# Mutating a minibinder against a restriction endonuclease domain-containing protein

The starting design was a 63-residue, three-helix minibinder that rested its second and third helices against strands and loops of a restriction endonuclease domain-containing protein from Chloroflexota. All structures and outcomes here are computational predictions, untested by experiment.

Target sequence: MVREIVDERQLSGAMSRPSAKVYEDAHLQAVRNIAEQLFPFPTPDYPHFRTFVNEPETEQKIYTNYGRELEPDIVVLQWPEKLPVMLAEVVTPDMLTDDNAENVWAIEARLEGVQFFLYVPAGHAAQAKRLLKKAKIKDVAVRTWRNITGLKTIDINPLR

Starting binder: SFEEISEGENGREVLIVILDQVMRALKRLREKIEKKGGKMTEAERKEKSRLNQDKKEIIALLQ

The predicted pose of the binder on its target:
């Protein structure tokens, strides 16, 4: 039937873009891999660091000095003082937006004494750099990641 | 610089030691300021800012 063929093509066209669920699954897997491989605190070398991961459920919120609540994907605290020392956001392609840069990442990057990391998908470093520059975000460690078993980390400094 | 240290012999191990020293200095400074009721001198403010920057740079090189 012509209608059945048209319906299949329309459904195929609709499925040519990743769904929100696909991005959520990729994000969760990337967060887990990055946290496990790059932020496995505490360690013998860093016995006073503690890593918390806010995916799939919130484990550790942080707050600005004016009370704004933040839920970065990965939070490292100095323990037992519970002082933030590192934050990491893991980005899927759909999250590379001016809104996220201006309203989330800019705030996280300005926290005093806290190193901010942005993990962007491989091949998207230039797009991320443009967003960071437009949002006037300085002092961010930009890295890349792949959504397979291996991680590639490239240190990209957005400051000159 | 910390970057030059990172490239040298045992660079990672040296940076870990320096980071520990920076973190301890920040703790002592925080405790001193708290005992004074939270007021910082200009010298203390500059020292806190420098130590925080050193911490961030070292952490970025280690992670």

On binder helix 2, Ile16 lay against target Asp45 and Tyr46, Met23 met Phe49 and Gln78, and Arg30 formed a salt bridge with Glu81. On helix 3, Asn52, Lys55 and Lys56 gathered around target Gly113, while Ile59 covered Met86, Gln115 and Phe117. The binder's last residue, Gln63, sat against target Phe41, Met86 and Phe117. Each candidate was made from, and compared with, the best binder so far, called the parent sequence.

1. Mutating leucine 19 to serine and lysine 56 to leucine was predicted to weaken binding greatly. Leu19 had only grazed target Tyr46 and Phe49, but Lys56 had formed a salt bridge with target Asp139. The candidate could not be placed reliably, so losing that charge pair is only a plausible cause.

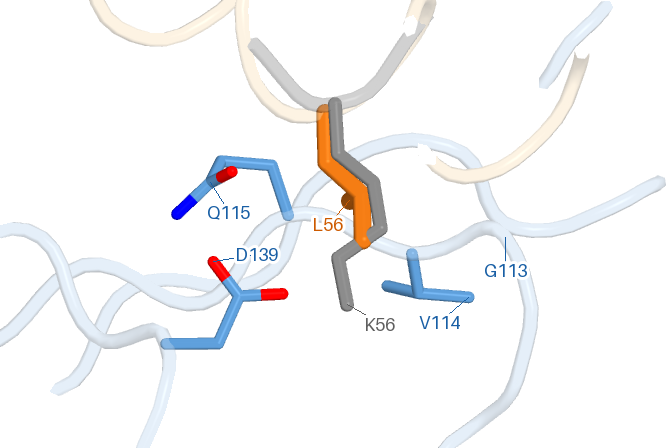
Lysine 56 to leucine, overlaid on the parent pose, with the old side chain gray, the new one orange, and target Gly113, Val114, Gln115 and Asp139 blue. In every panel, a dashed line is a polar contact in that particular model; some don't hold up in repeat predictions, and the text doesn't count them.

2. Leucine 19 to valine, with methionine 23 to phenylalanine, was predicted to be strongly deleterious. Both original residues had reached target Phe49, Leu19 only lightly. Valine is shorter than leucine and less suited to a helix, which may have mattered, but no dependable pose emerged.

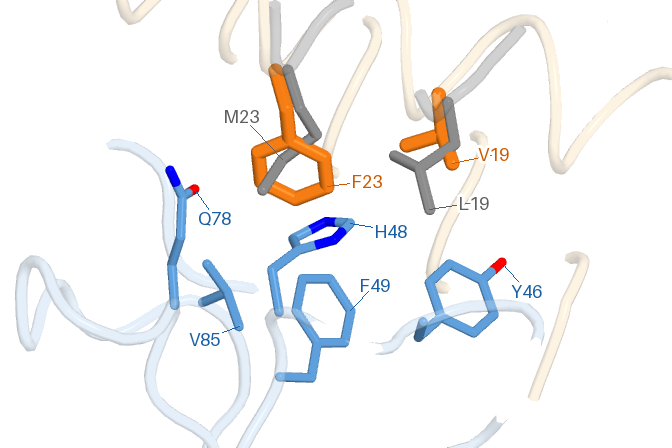
Methionine 23 to phenylalanine and leucine 19 to valine, near target Tyr46, Phe49 and Gln78.

3. Changing leucine 19 to arginine and arginine 30 to isoleucine was expected to hurt badly. The pair introduced a charge near the target's aromatic Tyr46 and Phe49 and removed the salt bridge to Glu81. Either could account for the uncertain placement of this candidate.

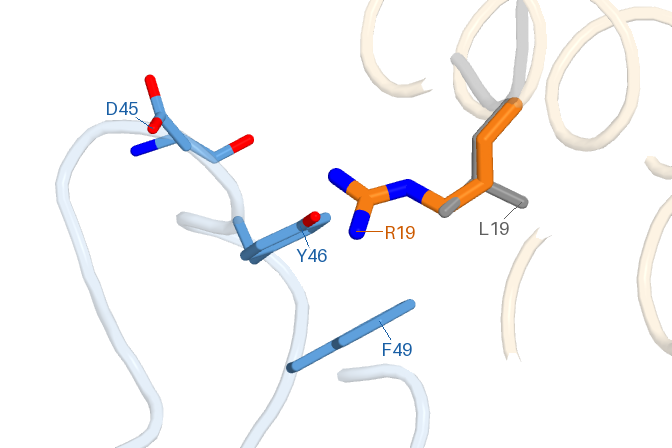
Leucine 19 to arginine, overlaid on the parent pose beside target Asp45, Tyr46 and Phe49.

4. Leucine 19 to isoleucine and methionine 23 to lysine were together predicted to diminish binding sharply, leaving no clear pose. Lysine's charge may suit target Phe49 less well than methionine's nonpolar chain. Every replacement of Leu19 had also fared poorly, hinting at a role in the binder's fold, although none was tested alone.

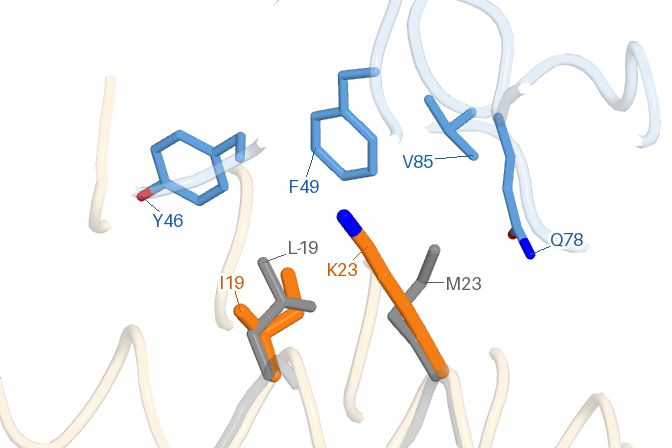
Methionine 23 to lysine and leucine 19 to isoleucine, overlaid on the parent pose near target Tyr46, Phe49 and Gln78.

5. Combining lysine 27 to leucine with alanine 60 to arginine was predicted to be highly deleterious. Lys27 had scarcely reached target Glu81, whereas Ala60 had nestled against Gln115 and made a backbone hydrogen bond to Arg143. A bulky positive residue might crowd or repel that target arginine, though the pose was unresolved.

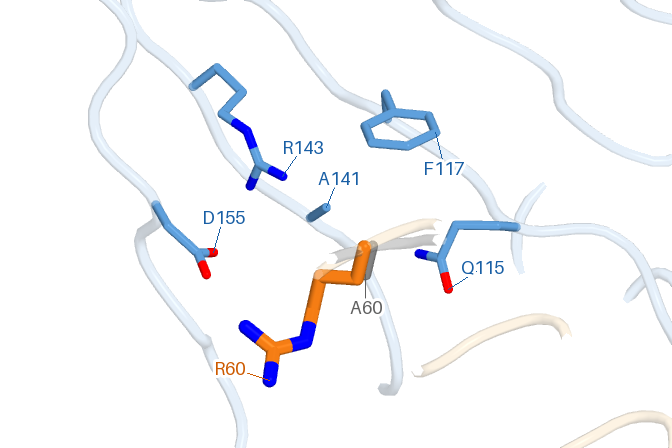
Alanine 60 to arginine, overlaid on the parent pose near target Gln115, Phe117 and Arg143.

6. Isoleucine 59 to valine, paired with alanine 60 to proline, was predicted to weaken binding severely. Valine offers less surface to target Met86 and Phe117, and proline could distort the helix where it had bonded to target Arg143. Without a trustworthy pose, both reasons remained inferences.

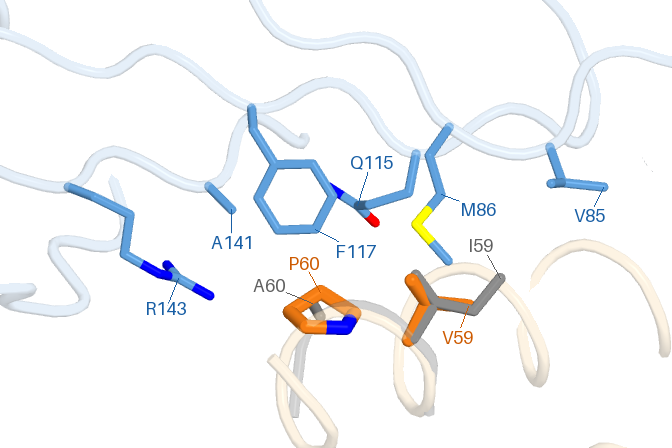
Isoleucine 59 to valine and alanine 60 to proline, overlaid on the parent pose near target Met86, Phe117 and Arg143.

7. Mutation of methionine 23 to arginine and glutamate 57 to alanine was expected to hurt considerably, and the binder found no settled position. Glu57 had merely brushed target Gln115. As with lysine, a charge at binder position 23 may have been a poor match for target Phe49.

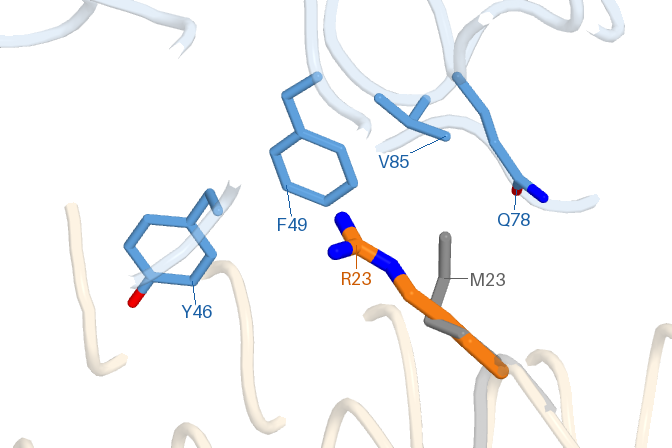
Methionine 23 to arginine, overlaid on the parent pose beside target Phe49, Gln78 and Val85.

8. Lysine 48 to threonine plus alanine 60 to methionine was predicted to diminish binding greatly. Lys48 had made only glancing contact with target Glu112. Methionine is uncharged, so bulk near target Gln115 and Arg143 may have been the difficulty, but the pose was too uncertain to tell.

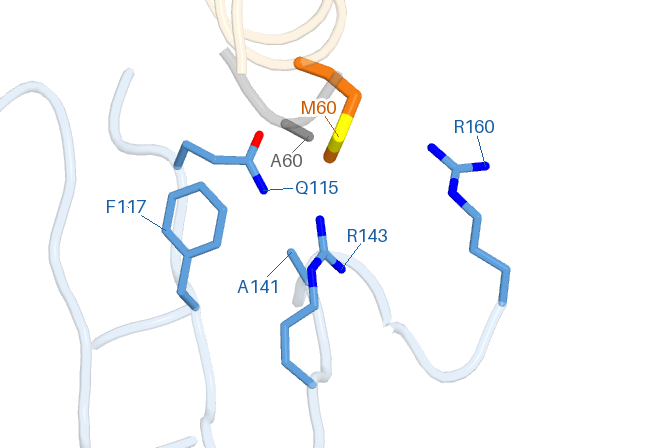
Alanine 60 to methionine, with target Gln115, Arg143 and Arg160.

9. Changing phenylalanine 2 to tyrosine and methionine 23 to phenylalanine was predicted to strengthen binding, and both entered the parent sequence. Position 2 made no lasting target contact before or after. Phe23 kept target Phe49 and Gln78 and also reached Val85, plausibly extending the nonpolar packing. Its presence here suggests that Val19 was the liability in candidate 2, although Tyr2 could also have contributed.

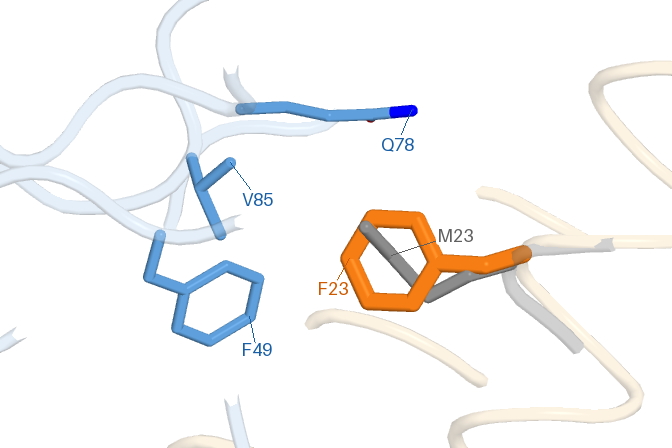
Methionine 23 to phenylalanine, with target Phe49, Gln78 and Val85.

10. Phenylalanine 23 to tyrosine, with glutamine 63 to asparagine, was predicted to be very deleterious and gave no reliable pose. In the parent sequence, Gln63 had hydrogen-bonded to the backbone of target Leu38 and lain against Met86 and Phe117. Asparagine may have fallen short of these partners, while tyrosine's hydroxyl may have fitted poorly near target Val85.

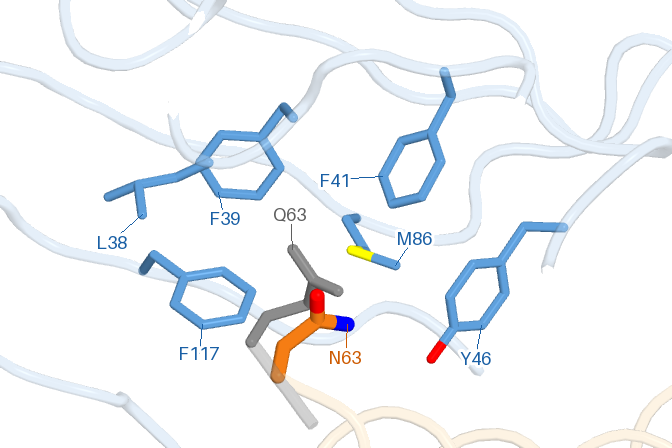
Glutamine 63 to asparagine, with target Leu38, Met86 and Phe117.

11. Mutating lysine 55 to asparagine and alanine 60 to aspartate was expected to hurt severely. Lys55 had hydrogen-bonded to the backbone of target Gly113, a distance asparagine might not span. Both new residues also favor helices less than the originals. Any attraction between aspartate and the nearby target arginines was not enough to give a clear pose.

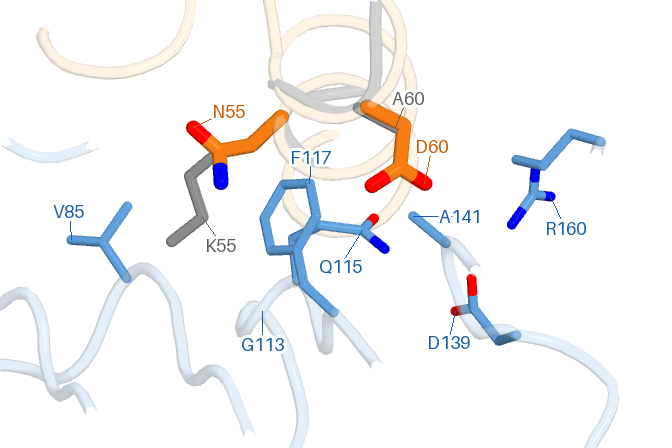
Lysine 55 to asparagine and alanine 60 to aspartate, overlaid on the parent pose near target Gly113, Gln115 and Arg160.

12. Leucine 62 to isoleucine and glutamine 63 to tryptophan were predicted to boost binding greatly, and both were carried forward. Trp63 retained glutamine's contacts and added target Phe39, Phe41, Tyr46 and Phe49. Its broad ring probably suited this aromatic patch well enough to outweigh two losses: Ile62 only skimmed target Tyr46, and binder Ile16 no longer rested on target Asp45.

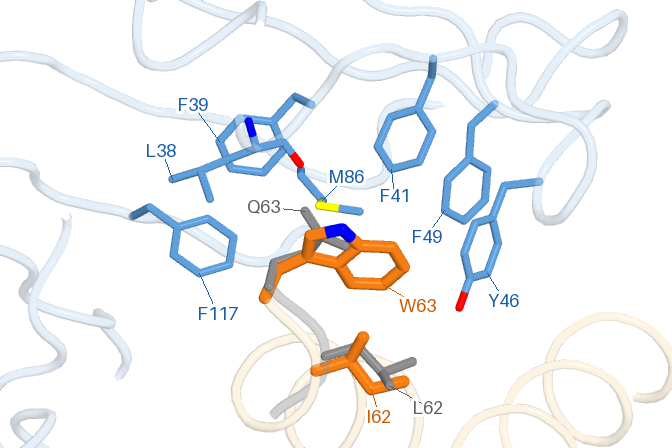
Glutamine 63 to tryptophan and leucine 62 to isoleucine, with target Phe39, Phe41, Tyr46 and Phe49.

13. Pairing phenylalanine 23 to leucine with isoleucine 59 to tyrosine was predicted to weaken binding sharply. Ile59 had fitted against target Met86, Gln115 and Phe117, where tyrosine may be too large, and leucine removed the ring beside target Phe49 and Val85. No dependable pose was available to separate these effects.

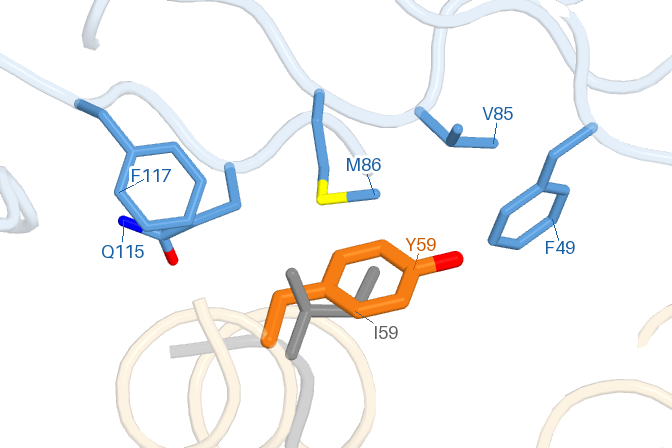
Isoleucine 59 to tyrosine, with target Met86, Gln115 and Phe117.

14. Lysine 55 to isoleucine and lysine 56 to glutamate were predicted to be strongly deleterious, leaving the binder's placement in doubt. Isoleucine's side chain cannot hydrogen-bond to target Gly113, and glutamate would probably repel target Asp139. This agreed with candidate 1, which had also given up Lys56.

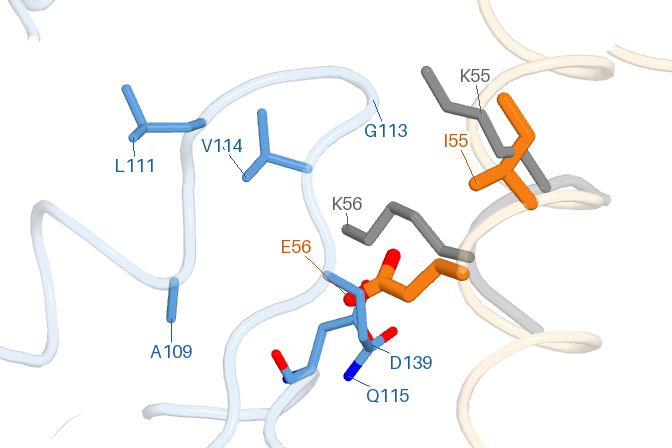
Lysine 56 to glutamate and lysine 55 to isoleucine, overlaid on the parent pose near target Gly113, Val114 and Asp139.

15. Glutamate 42 to lysine, with tryptophan 63 to glutamine, was predicted to diminish binding greatly. Neither residue at position 42 engaged the target steadily. Gln63 kept the hydrogen bond to target Leu38 but lost Tyr46 and Phe49, although binder Ile62 settled against Tyr46. The result pointed to nonpolar packing at position 63 as the likely source of the gain in candidate 12.

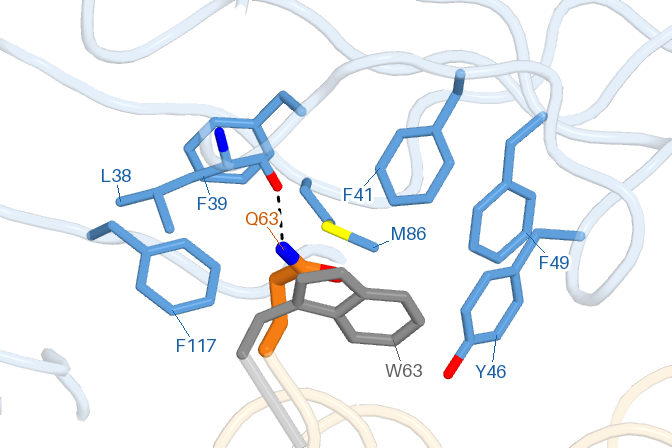
Tryptophan 63 to glutamine, with target Leu38, Tyr46 and Phe49.

16. Mutating phenylalanine 23 to methionine and tryptophan 63 to isoleucine was predicted to be beneficial, and both were kept. Met23 gave up target Val85. Ile63 lost target Phe49 and the Leu38 hydrogen bond but held Phe39, Phe41, Tyr46, Met86 and Phe117. Meanwhile, binder Ile16 regained target Asp45, and Ile62 closed onto Tyr46. A smaller nonpolar end residue may have let the helices seat better, though the contacts alone do not clearly explain the gain.

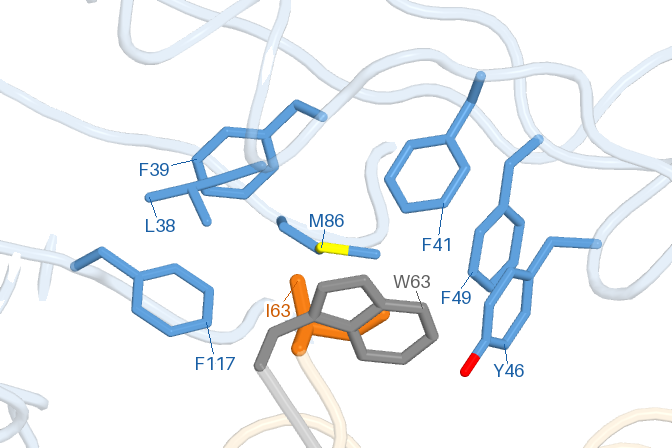
Tryptophan 63 to isoleucine, with target Phe39, Phe41, Tyr46, Met86 and Phe117.

Candidate 16 was the best overall, with a confidently modelled interface and predicted binding far better than at the start. Its net mutations were phenylalanine 2 to tyrosine, leucine 62 to isoleucine and glutamine 63 to isoleucine.

Final binder: SYEEISEGENGREVLIVILDQVMRALKRLREKIEKKGGKMTEAERKEKSRLNQDKKEIIALII

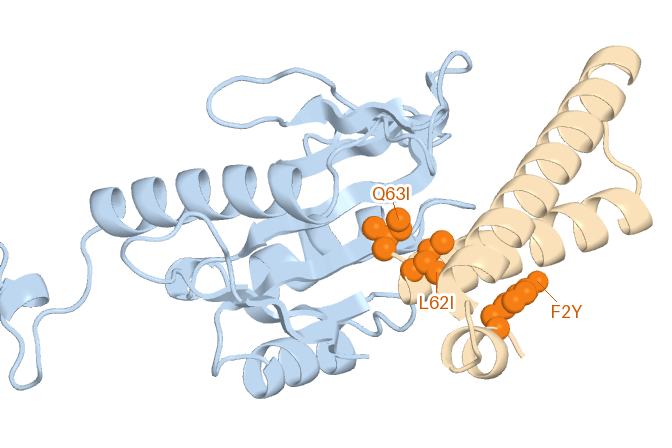
The final complex, with the target pale blue, the binder pale orange, and side chains that differ from the start as orange spheres.

Against this target, the predictions favor a hydrophobic residue at binder position 63, isoleucine or tryptophan, facing target Phe39, Phe41, Tyr46, Met86 and Phe117. Binder Ile16, Ile59 and Ile62 extend that nonpolar surface, along with methionine or phenylalanine at position 23. On the polar side, they favor lysines at 55 and 56, for target Gly113 and Asp139, and a small alanine at 60, whose backbone bonded to target Arg143 and Arg160 in the final design.

Because mutations came in pairs, the cautions are less certain for any one position. The predictions argue against replacing binder Leu19, Lys55 or Lys56, putting a positive charge at 23, shrinking or enlarging Ile59, introducing bulk, charge or proline at 60, and ending the chain with a polar amide side chain.